# Mutations at a nanobody interface with a fungal KOW domain-containing protein

Target, a fungal KOW domain-containing protein or one domain of it: MSSTLSKDLRAKHNVRSIPVVKGDEVIVTRGTHKGREGKVINVYRKKWVIHIDHLVREKVSGKSAPIGIHPSNVAITTLKINKDREEILKRKAAGREARAN

Starting nanobody: QVQLVESGGGLVQPGGSLRLSCAASGISSDDYNWGWYRQAPGKQRELVARSYSDGGIYYADSVKGRFTISRDNDKSTVYLQMNSLKPEDTAVYYCNIIYIDDDDGDVYQSWGQGTQVTVSS

Backbone model:
């Protein structure tokens, strides 16, 4: 379940895409919610959807429910960094540099 | 290439006001999302305010009611009016824009170099 990075992040990390995780900030790039931004609060890998903070629909009860967005319809604008992600970023960047030579 | 230049930072006493400006060059439309982020020493950068291209506005809870974001599309400029400033507002403030290329869905994001705001008695 990977999402494309924004152009600035691609240039910074030399990586086109990475699996999206909780804590990433994203922008919706397609569909009725295009242009909406927020932090990823849930990732459902089996259902191929993510939930974005403040991107909700109202139920009949008046309570809000998250709207499911497919990762291919968002781009990452801020990466949540941890050790596993740094390793993934380094590995992907190293692979791209080796092929460019 | 879009270039962003922030201005209006400085030293101010608690309770004072500042108006930040961010001028952009290389912008050819008004369908950008504009934002202000800040980063205090030892903290992560945080979103302070966002002006969406459709007219929507977001404020972080810590600044709501004290800060006002506005934009002047004719001057390619976004503003942050900061009132009732507190020492906790001390940070480098960064201007940001995001837009989506409709042809391939690529997202373009640009950041300014930052302007220092210091609130100290």
């Amino acid at each position: 379940m990977s999402s494309t990075l924004s152009k600035d992040l691609r240039a910074k990390h030399n990586v086109r895409s990475i699996p999206v995780v909780k804590g990433d900030e994203v922008i919706v790039t397609r569909g009725t919610h295009k242009g909406r931004e927020g932090k990823v609060i849930n990732v459902y890998r089996k259902k191929w959807v993510i939930h974005i903070d403040h991107l909700v629909r109202e139920k009949v009860s008046g309570k809000s429910a998250p709207i499911g967005i497919h990762p291919s319809n968002v781009a990452i604008t801020t990466l949540k960094i941890n050790k596993d992600r740094e390793e993934i970023l380094k590995r992907k960047a190293a692979g791209r540099e080796a092929r460019a030579n | 290439q879009v270039q962003l230049v922030e201005s209006g930072g400085g030293l101010v006493q608690p309770g004072g006001s500042l108006r930040l400006s961010c001028a952009a060059s290389g912008i050819s439309s008004d369908d950008y999302n504009w934002g202000w982020y800040r980063q205090a020493p030892g903290k992560q950068r945080e979103l302070v305010a966002r002006s969406y291209s459709d007219g929507g506005i977001y404020y972080a809870d810590s600044v709501k009611g004290r800060f006002t974001i506005s934009r002047d599309n004719d001057k390619s400029t976004v503003y942050l009016q900061m009132n009732s400033l507190k020492p906790e507002d001390t940070a480098v403030y960064y201007c940001n824009i995001i837009y989506i290329d409709d042809d391939d869905g690529d997202v373009y994001q640009s950041w300014g170099q930052g302007t220092q705001v210091t609130v100290s008695s």

The site spanned an N-terminal helix of the target (K7, D8, R10), an uncharged patch (I27, T29, A75, T77) and a charged stretch running from loop residue K34 into the strand carrying R36 and E37. The binder's CDR3 covered the helix, the patch and K34, while CDR1 and CDR2 met the strand. Residues are numbered sequentially along each chain, not by an antibody scheme.

All structures and effects on binding described here were computed, and none was measured. Each round was built on and compared with the best design so far, and mutations were kept only where stated.

## CDR3 and the surface around target I27

Round 1 tested I100->Y, replacing a CDR3 isoleucine that rested against target I27, T29 and K34. The mutation was predicted to impair binding severely. No reliable pose emerged, suggesting that the space filled by isoleucine could not take a large aromatic ring.

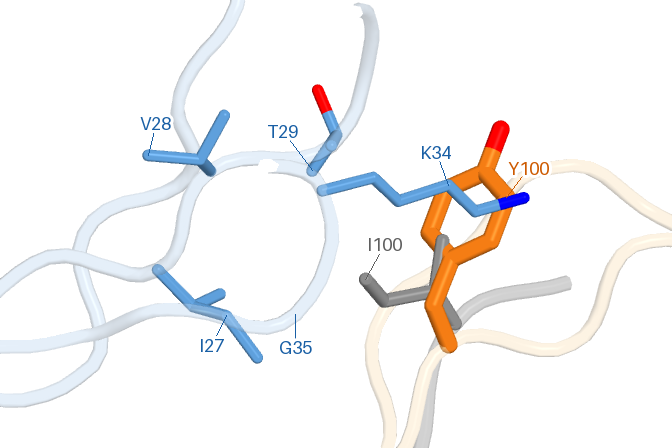
I100->Y near target I27, T29 and K34, with the old side chain in gray, the new one in orange and target residues in blue. The close-ups each come from a single predicted structure, whose polar contacts are dashed; the description keeps to bonds found in a majority of the models.

Round 2 introduced G105->I + Y108->F in CDR3, where G105 grazed target T29 and Y108 lay against target K7. The variant scored below the starting design. Both new residues kept those contacts, but binder D106 lost its salt bridge to K7. Losing either the glycine's flexibility or the tyrosine's hydroxyl may have shifted the loop.

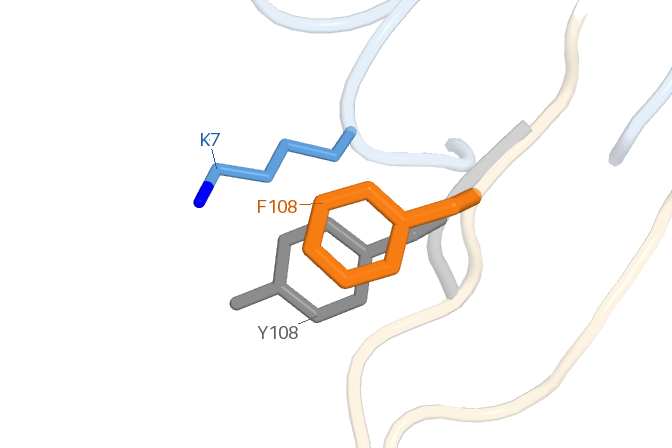
Y108->F beside target K7.

Round 3 combined R50->Q + I98->V + G105->A + V107->Y. In CDR2, R50 formed a salt bridge with target E37. In CDR3, I98 and G105 made only marginal contact, whereas V107 sat against target S6, I27 and A75 and shared a backbone hydrogen bond with K7. The combination ranked far worse and could not be placed with confidence. Crowding at position 107 and loss of the salt bridge were both plausible causes.

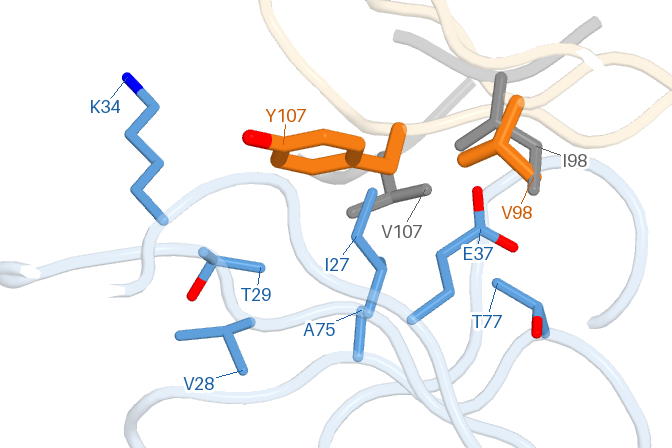
V107->Y and I98->V near target I27, A75 and T77.

In round 4, Y52->K + I100->T + V107->L altered the CDR2 tyrosine lying on target E37 and the two aliphatic residues covering target I27. These changes were expected to hurt binding greatly, and the binding geometry was left uncertain. A polar threonine and a longer leucine may have fitted the patch poorly, although the lysine could also have contributed.

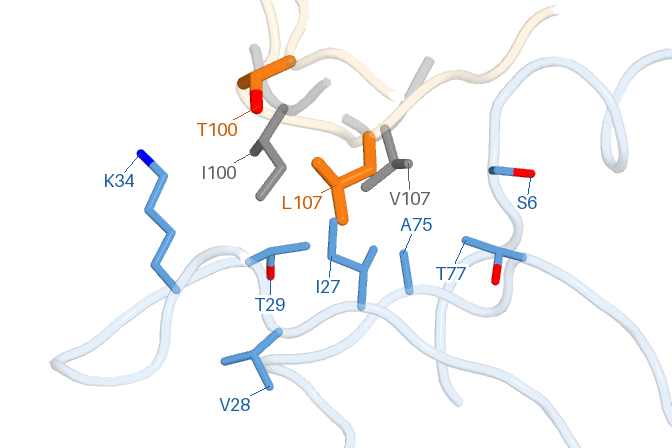
V107->L and I100->T, superimposed on the earlier design's pose, near target S6, I27, K34 and A75.

Round 5 made N33->Q + I100->Y + D106->S. N33 in CDR1 hydrogen-bonded to target E37 and the G35 backbone, I100 covered the patch, and D106 formed salt bridges with target K7 and R10. The set was predicted to be strongly deleterious, again without a dependable pose. Because I100->Y had done the same alone, little could be inferred about its companions.

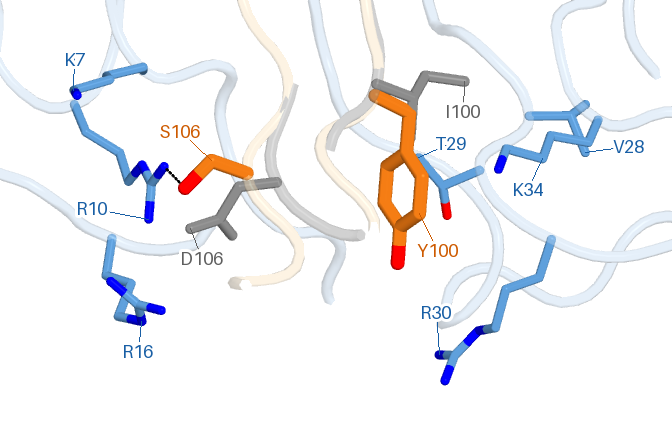
I100->Y and D106->S with target K7, R10, T29 and K34.

## CDR2 at the target strand and CDR3 at the helix

Round 6 tested Y52->L alone, removing the CDR2 ring that lay on target E37. It was predicted to improve binding and was carried forward. L52 contacted target R36 as well as E37, probably because its branched side chain fitted the aliphatic stems of these charged residues better than a flat ring did.

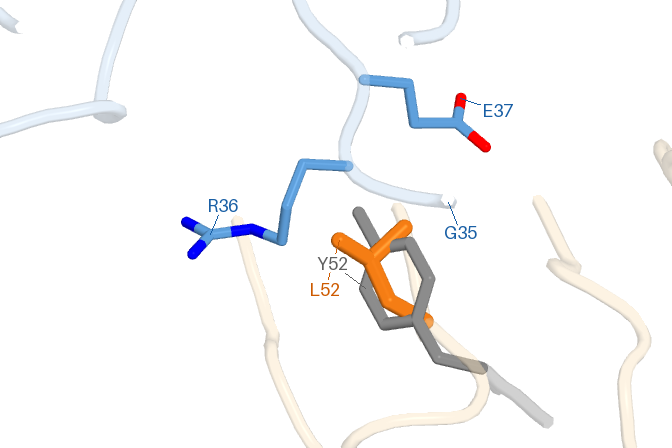
Y52->L beside target G35, R36 and E37.

Round 7 introduced Y58->K + Y108->D + Q109->D. In the best design so far, Y58 in CDR2 hydrogen-bonded to target R36 and touched H54, Y108 lay on target K7, and Q109 hydrogen-bonded to target D8 and the T77 backbone. The variant ranked worse. K58 reached the target E37 backbone, and D108 formed a salt bridge with K7, but binder D106 lost its own bridge to that lysine. D109 found hydrogen bonds to target S6 and the D8 backbone, yet gave up T77 and brought a negative charge close to that of D8. Repulsion may therefore have outweighed what was only an exchange of salt bridges.

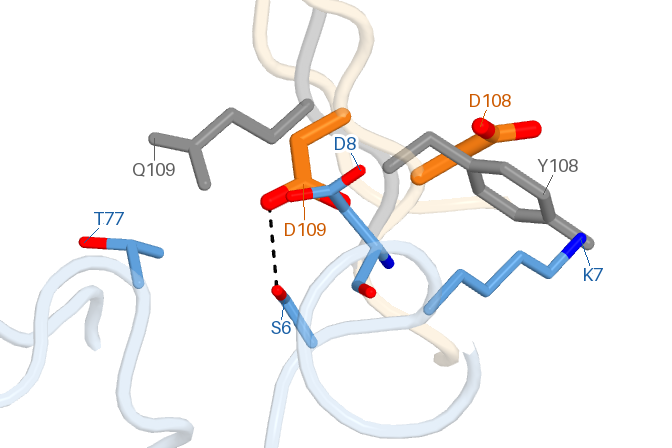
Q109->D and Y108->D near target S6, K7, D8 and T77.

In round 8, G56->Y + Y99->W changed a CDR2 and a CDR3 residue, neither in stable contact with the target. The pair was predicted to be beneficial, and both were retained. Y56 now lay against target R36 and H54, while W99 made no lasting contact. Aromatic rings pack well on arginine and histidine, so Y56 was the likelier contributor, though it was not tested alone.

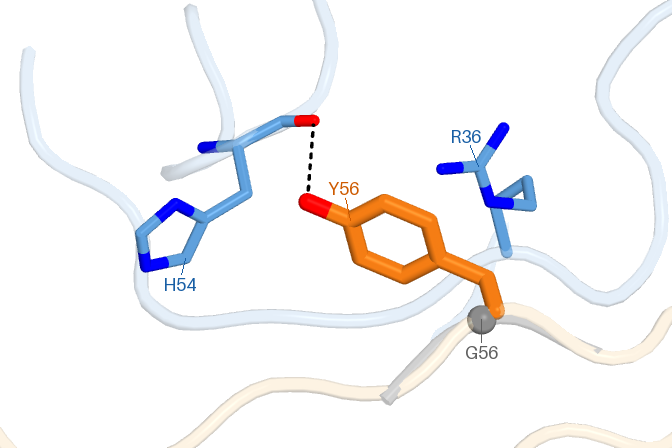
G56->Y with target R36 and H54.

Round 9 combined Y58->K + I98->T + I100->A. At this stage Y58 touched target H54, I98 touched T77, and I100 touched I27 and K34. The variant scored far below the best design so far and gave no trustworthy pose. Replacing both isoleucines probably removed nonpolar surface that seated CDR3, but an effect of K58 could not be excluded.

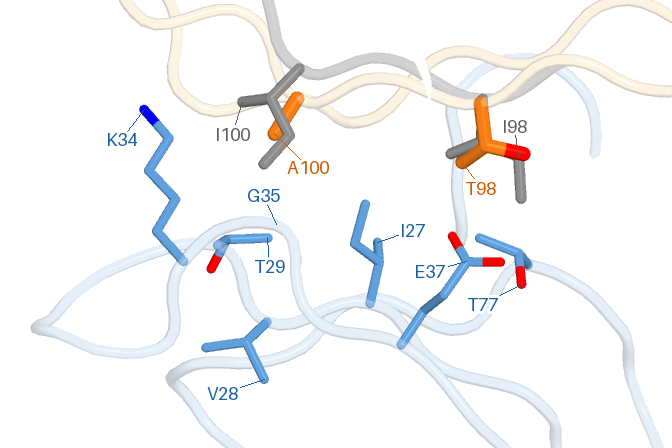
I100->A and I98->T near target I27, K34 and T77.

Round 10 made D54->E + Q109->S. Binder D54, in CDR2, only brushed target R36, while Q109 linked target D8 and the T77 backbone. The mutations were expected to hurt binding. E54 remained peripheral, and S109 kept a hydrogen bond to D8 but lost the packing there and the bond to T77. Serine was presumably too short to span helix and strand.

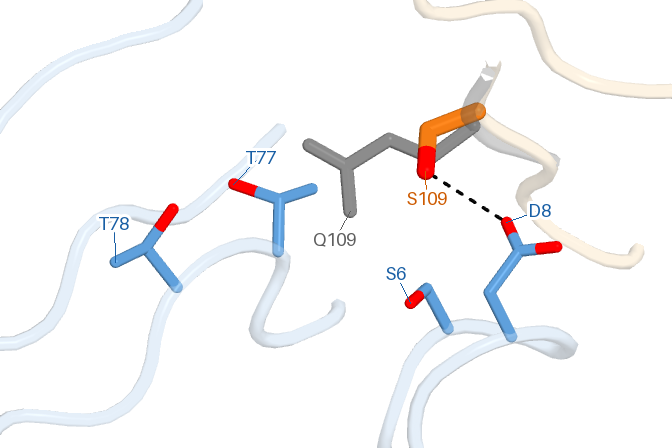
Q109->S near target D8 and T77.

Round 11 tested L52->V + Y108->F, at the leucine on target R36 and E37 and the tyrosine on target K7. The result ranked worse. F108 stayed on K7, but V52 merely skimmed target G35, and binder Y56 lost target H54. New packing of binder R50 on E37 and I98 on I27 did not compensate. Valine appeared to lack the reach of leucine, although Y108->F had also been part of the unfavorable pair in round 2.

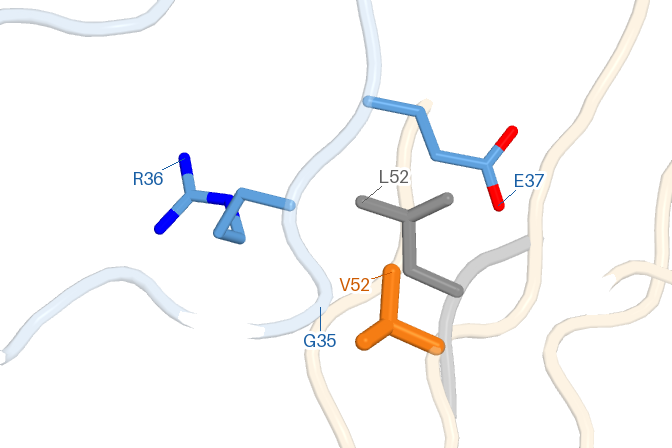
L52->V beside target G35, R36 and E37.

## The interface rim and target K34 to G38

Round 12 introduced D31->N + W34->M + I57->L + D104->T across the three CDRs, all at positions without persistent target contact. The variant scored above the best design so far, and all four mutations were kept. None of the new residues engaged the target, and binder Y56 lost its contact with target H54, so the contacts did not explain the gain.

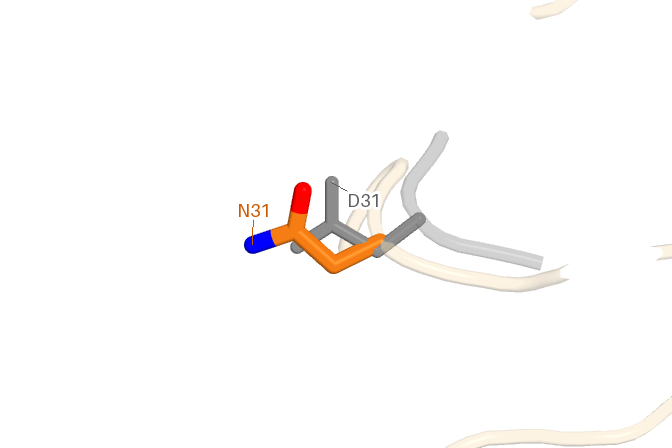
D31->N, with no target residue near enough to be drawn.

In round 13, L52->Y + D102->W restored tyrosine where leucine touched target R36 and E37, and replaced the CDR3 aspartate paired with target K34. This was predicted to impair binding severely. Y52 contacted only E37, W102 scarcely reached K34, and binder Y37 lost a hydrogen bond to target E25. Binder R50 and I100 gained some packing, but undoing round 6 while removing a salt bridge probably cost much more.

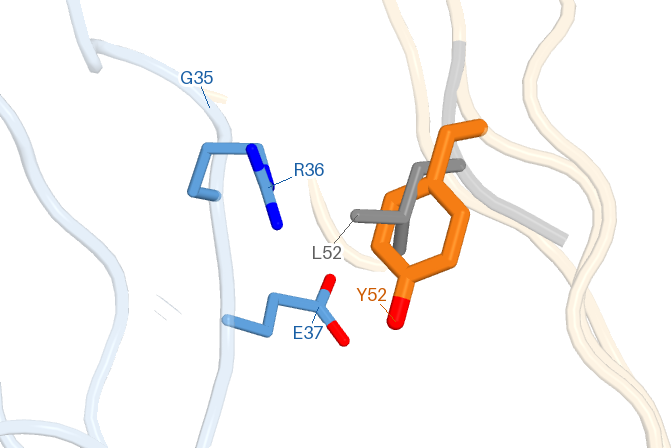
L52->Y beside target G35, R36 and E37.

Round 14 combined D54->Y + Y56->K + I100->V. By then binder D54 formed a salt bridge with target R36, Y56 lay on the same arginine, and I100 contacted target I27 and K34. The set was predicted to be deleterious. Y54 packed against R36 and hydrogen-bonded to it, but K56 made no stable contact and binder L52 lost R36. V100 preserved the isoleucine's contacts and added target T29. The likelier problem was thus near R36, where the binder had shed a negative charge and gained a positive one.

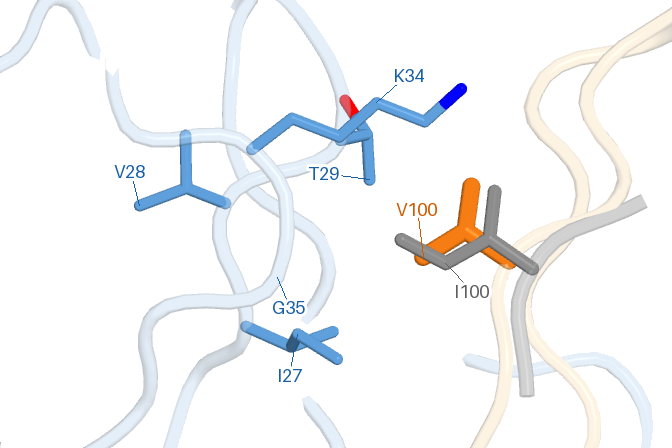
I100->V near target I27, T29 and K34.

Round 15 made N33->L + Y108->D, replacing the asparagine bonded to target G35 and E37 and the tyrosine on target K7. The variant ranked far worse. L33 still touched E37 but could form neither hydrogen bond. D108 stayed on K7 and bonded to the target D8 backbone, close to that residue's like charge. Binder L52 also lost target R36, and D102 its salt bridge to K34. Missing hydrogen bonds and repulsion may together have displaced the binder.

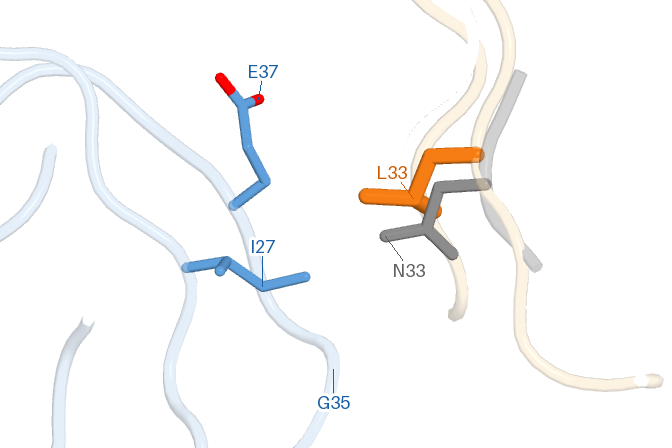
N33->L with target I27, G35 and E37.

Round 16 tested S29->A + R50->G + Y58->R. Binder S29 in CDR1 had no stable contact, R50 formed a salt bridge with target E37, and Y58 touched target H54. The combination was expected to help binding and was adopted. A29 and G50 did not engage the target, but R58 formed salt bridges with target E25 and E37, hydrogen-bonded to the E37 backbone and lay along E37 and G38. Binder framework residue Q44 gained packing and a backbone hydrogen bond at target I81, while binder Y37 lost its bond to E25 and L52 its contact with E37. Removing the side chain at position 50 may have made room for an arginine better placed between the two glutamates, though the mutations were not separated.

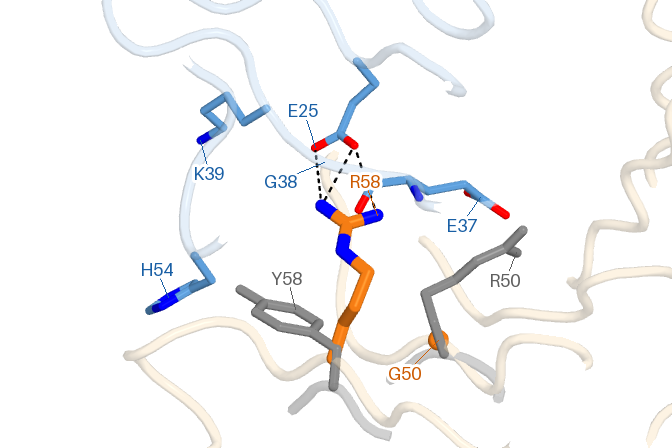
Y58->R and R50->G near target E25, E37, G38 and H54.

## The whole interface

The round 16 design was the best overall. It ranked far better than the starting nanobody and had a confidently predicted interface. It carried S29->A + D31->N + W34->M + R50->G + Y52->L + G56->Y + I57->L + Y58->R + Y99->W + D104->T.

Final nanobody: QVQLVESGGGLVQPGGSLRLSCAASGISADNYNMGWYRQAPGKQRELVAGSLSDGYLRYADSVKGRFTISRDNDKSTVYLQMNSLKPEDTAVYYCNIIWIDDDTGDVYQSWGQGTQVTVSS

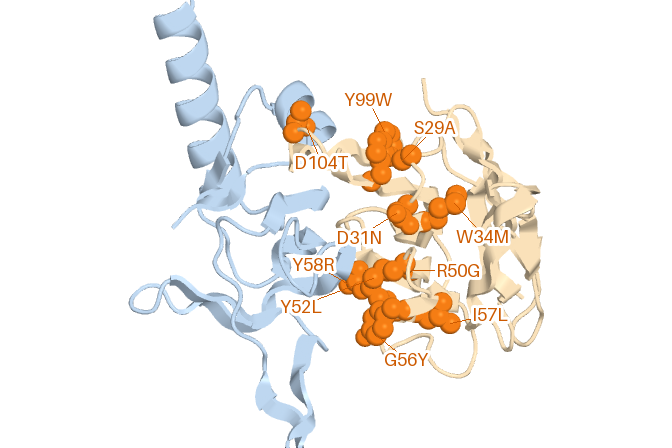
The final complex, with the target in pale blue, the binder in pale orange and side chains that differ from the start as orange spheres.

The predictions favored preserving the CDR3 contacts: moderately sized aliphatic residues at binder positions 98, 100 and 107 over target I27, A75 and T77, flanked by aspartates at 102 for target K34 and at 106 for target K7 and R10. They also favored tyrosine at 108 against K7, and amides at 109 and 33, each bonding to both a target carboxylate and the target backbone. In CDR2 they preferred leucine at 52 and tyrosine at 56 against target R36, and arginine at 58, accompanied by glycine at 50, for target E25 and E37.

The predictions disfavored tyrosine at 100 and, relative to leucine, at 52, the only positions tested singly. With less certainty, because the mutations came in groups, they argued against very small or polar residues at 100, larger ones at 107, acidic ones near target D8, lysine at 56 or 58, shorter side chains at 52 or 109, and loss of the polar contacts made by binder N33 and D102.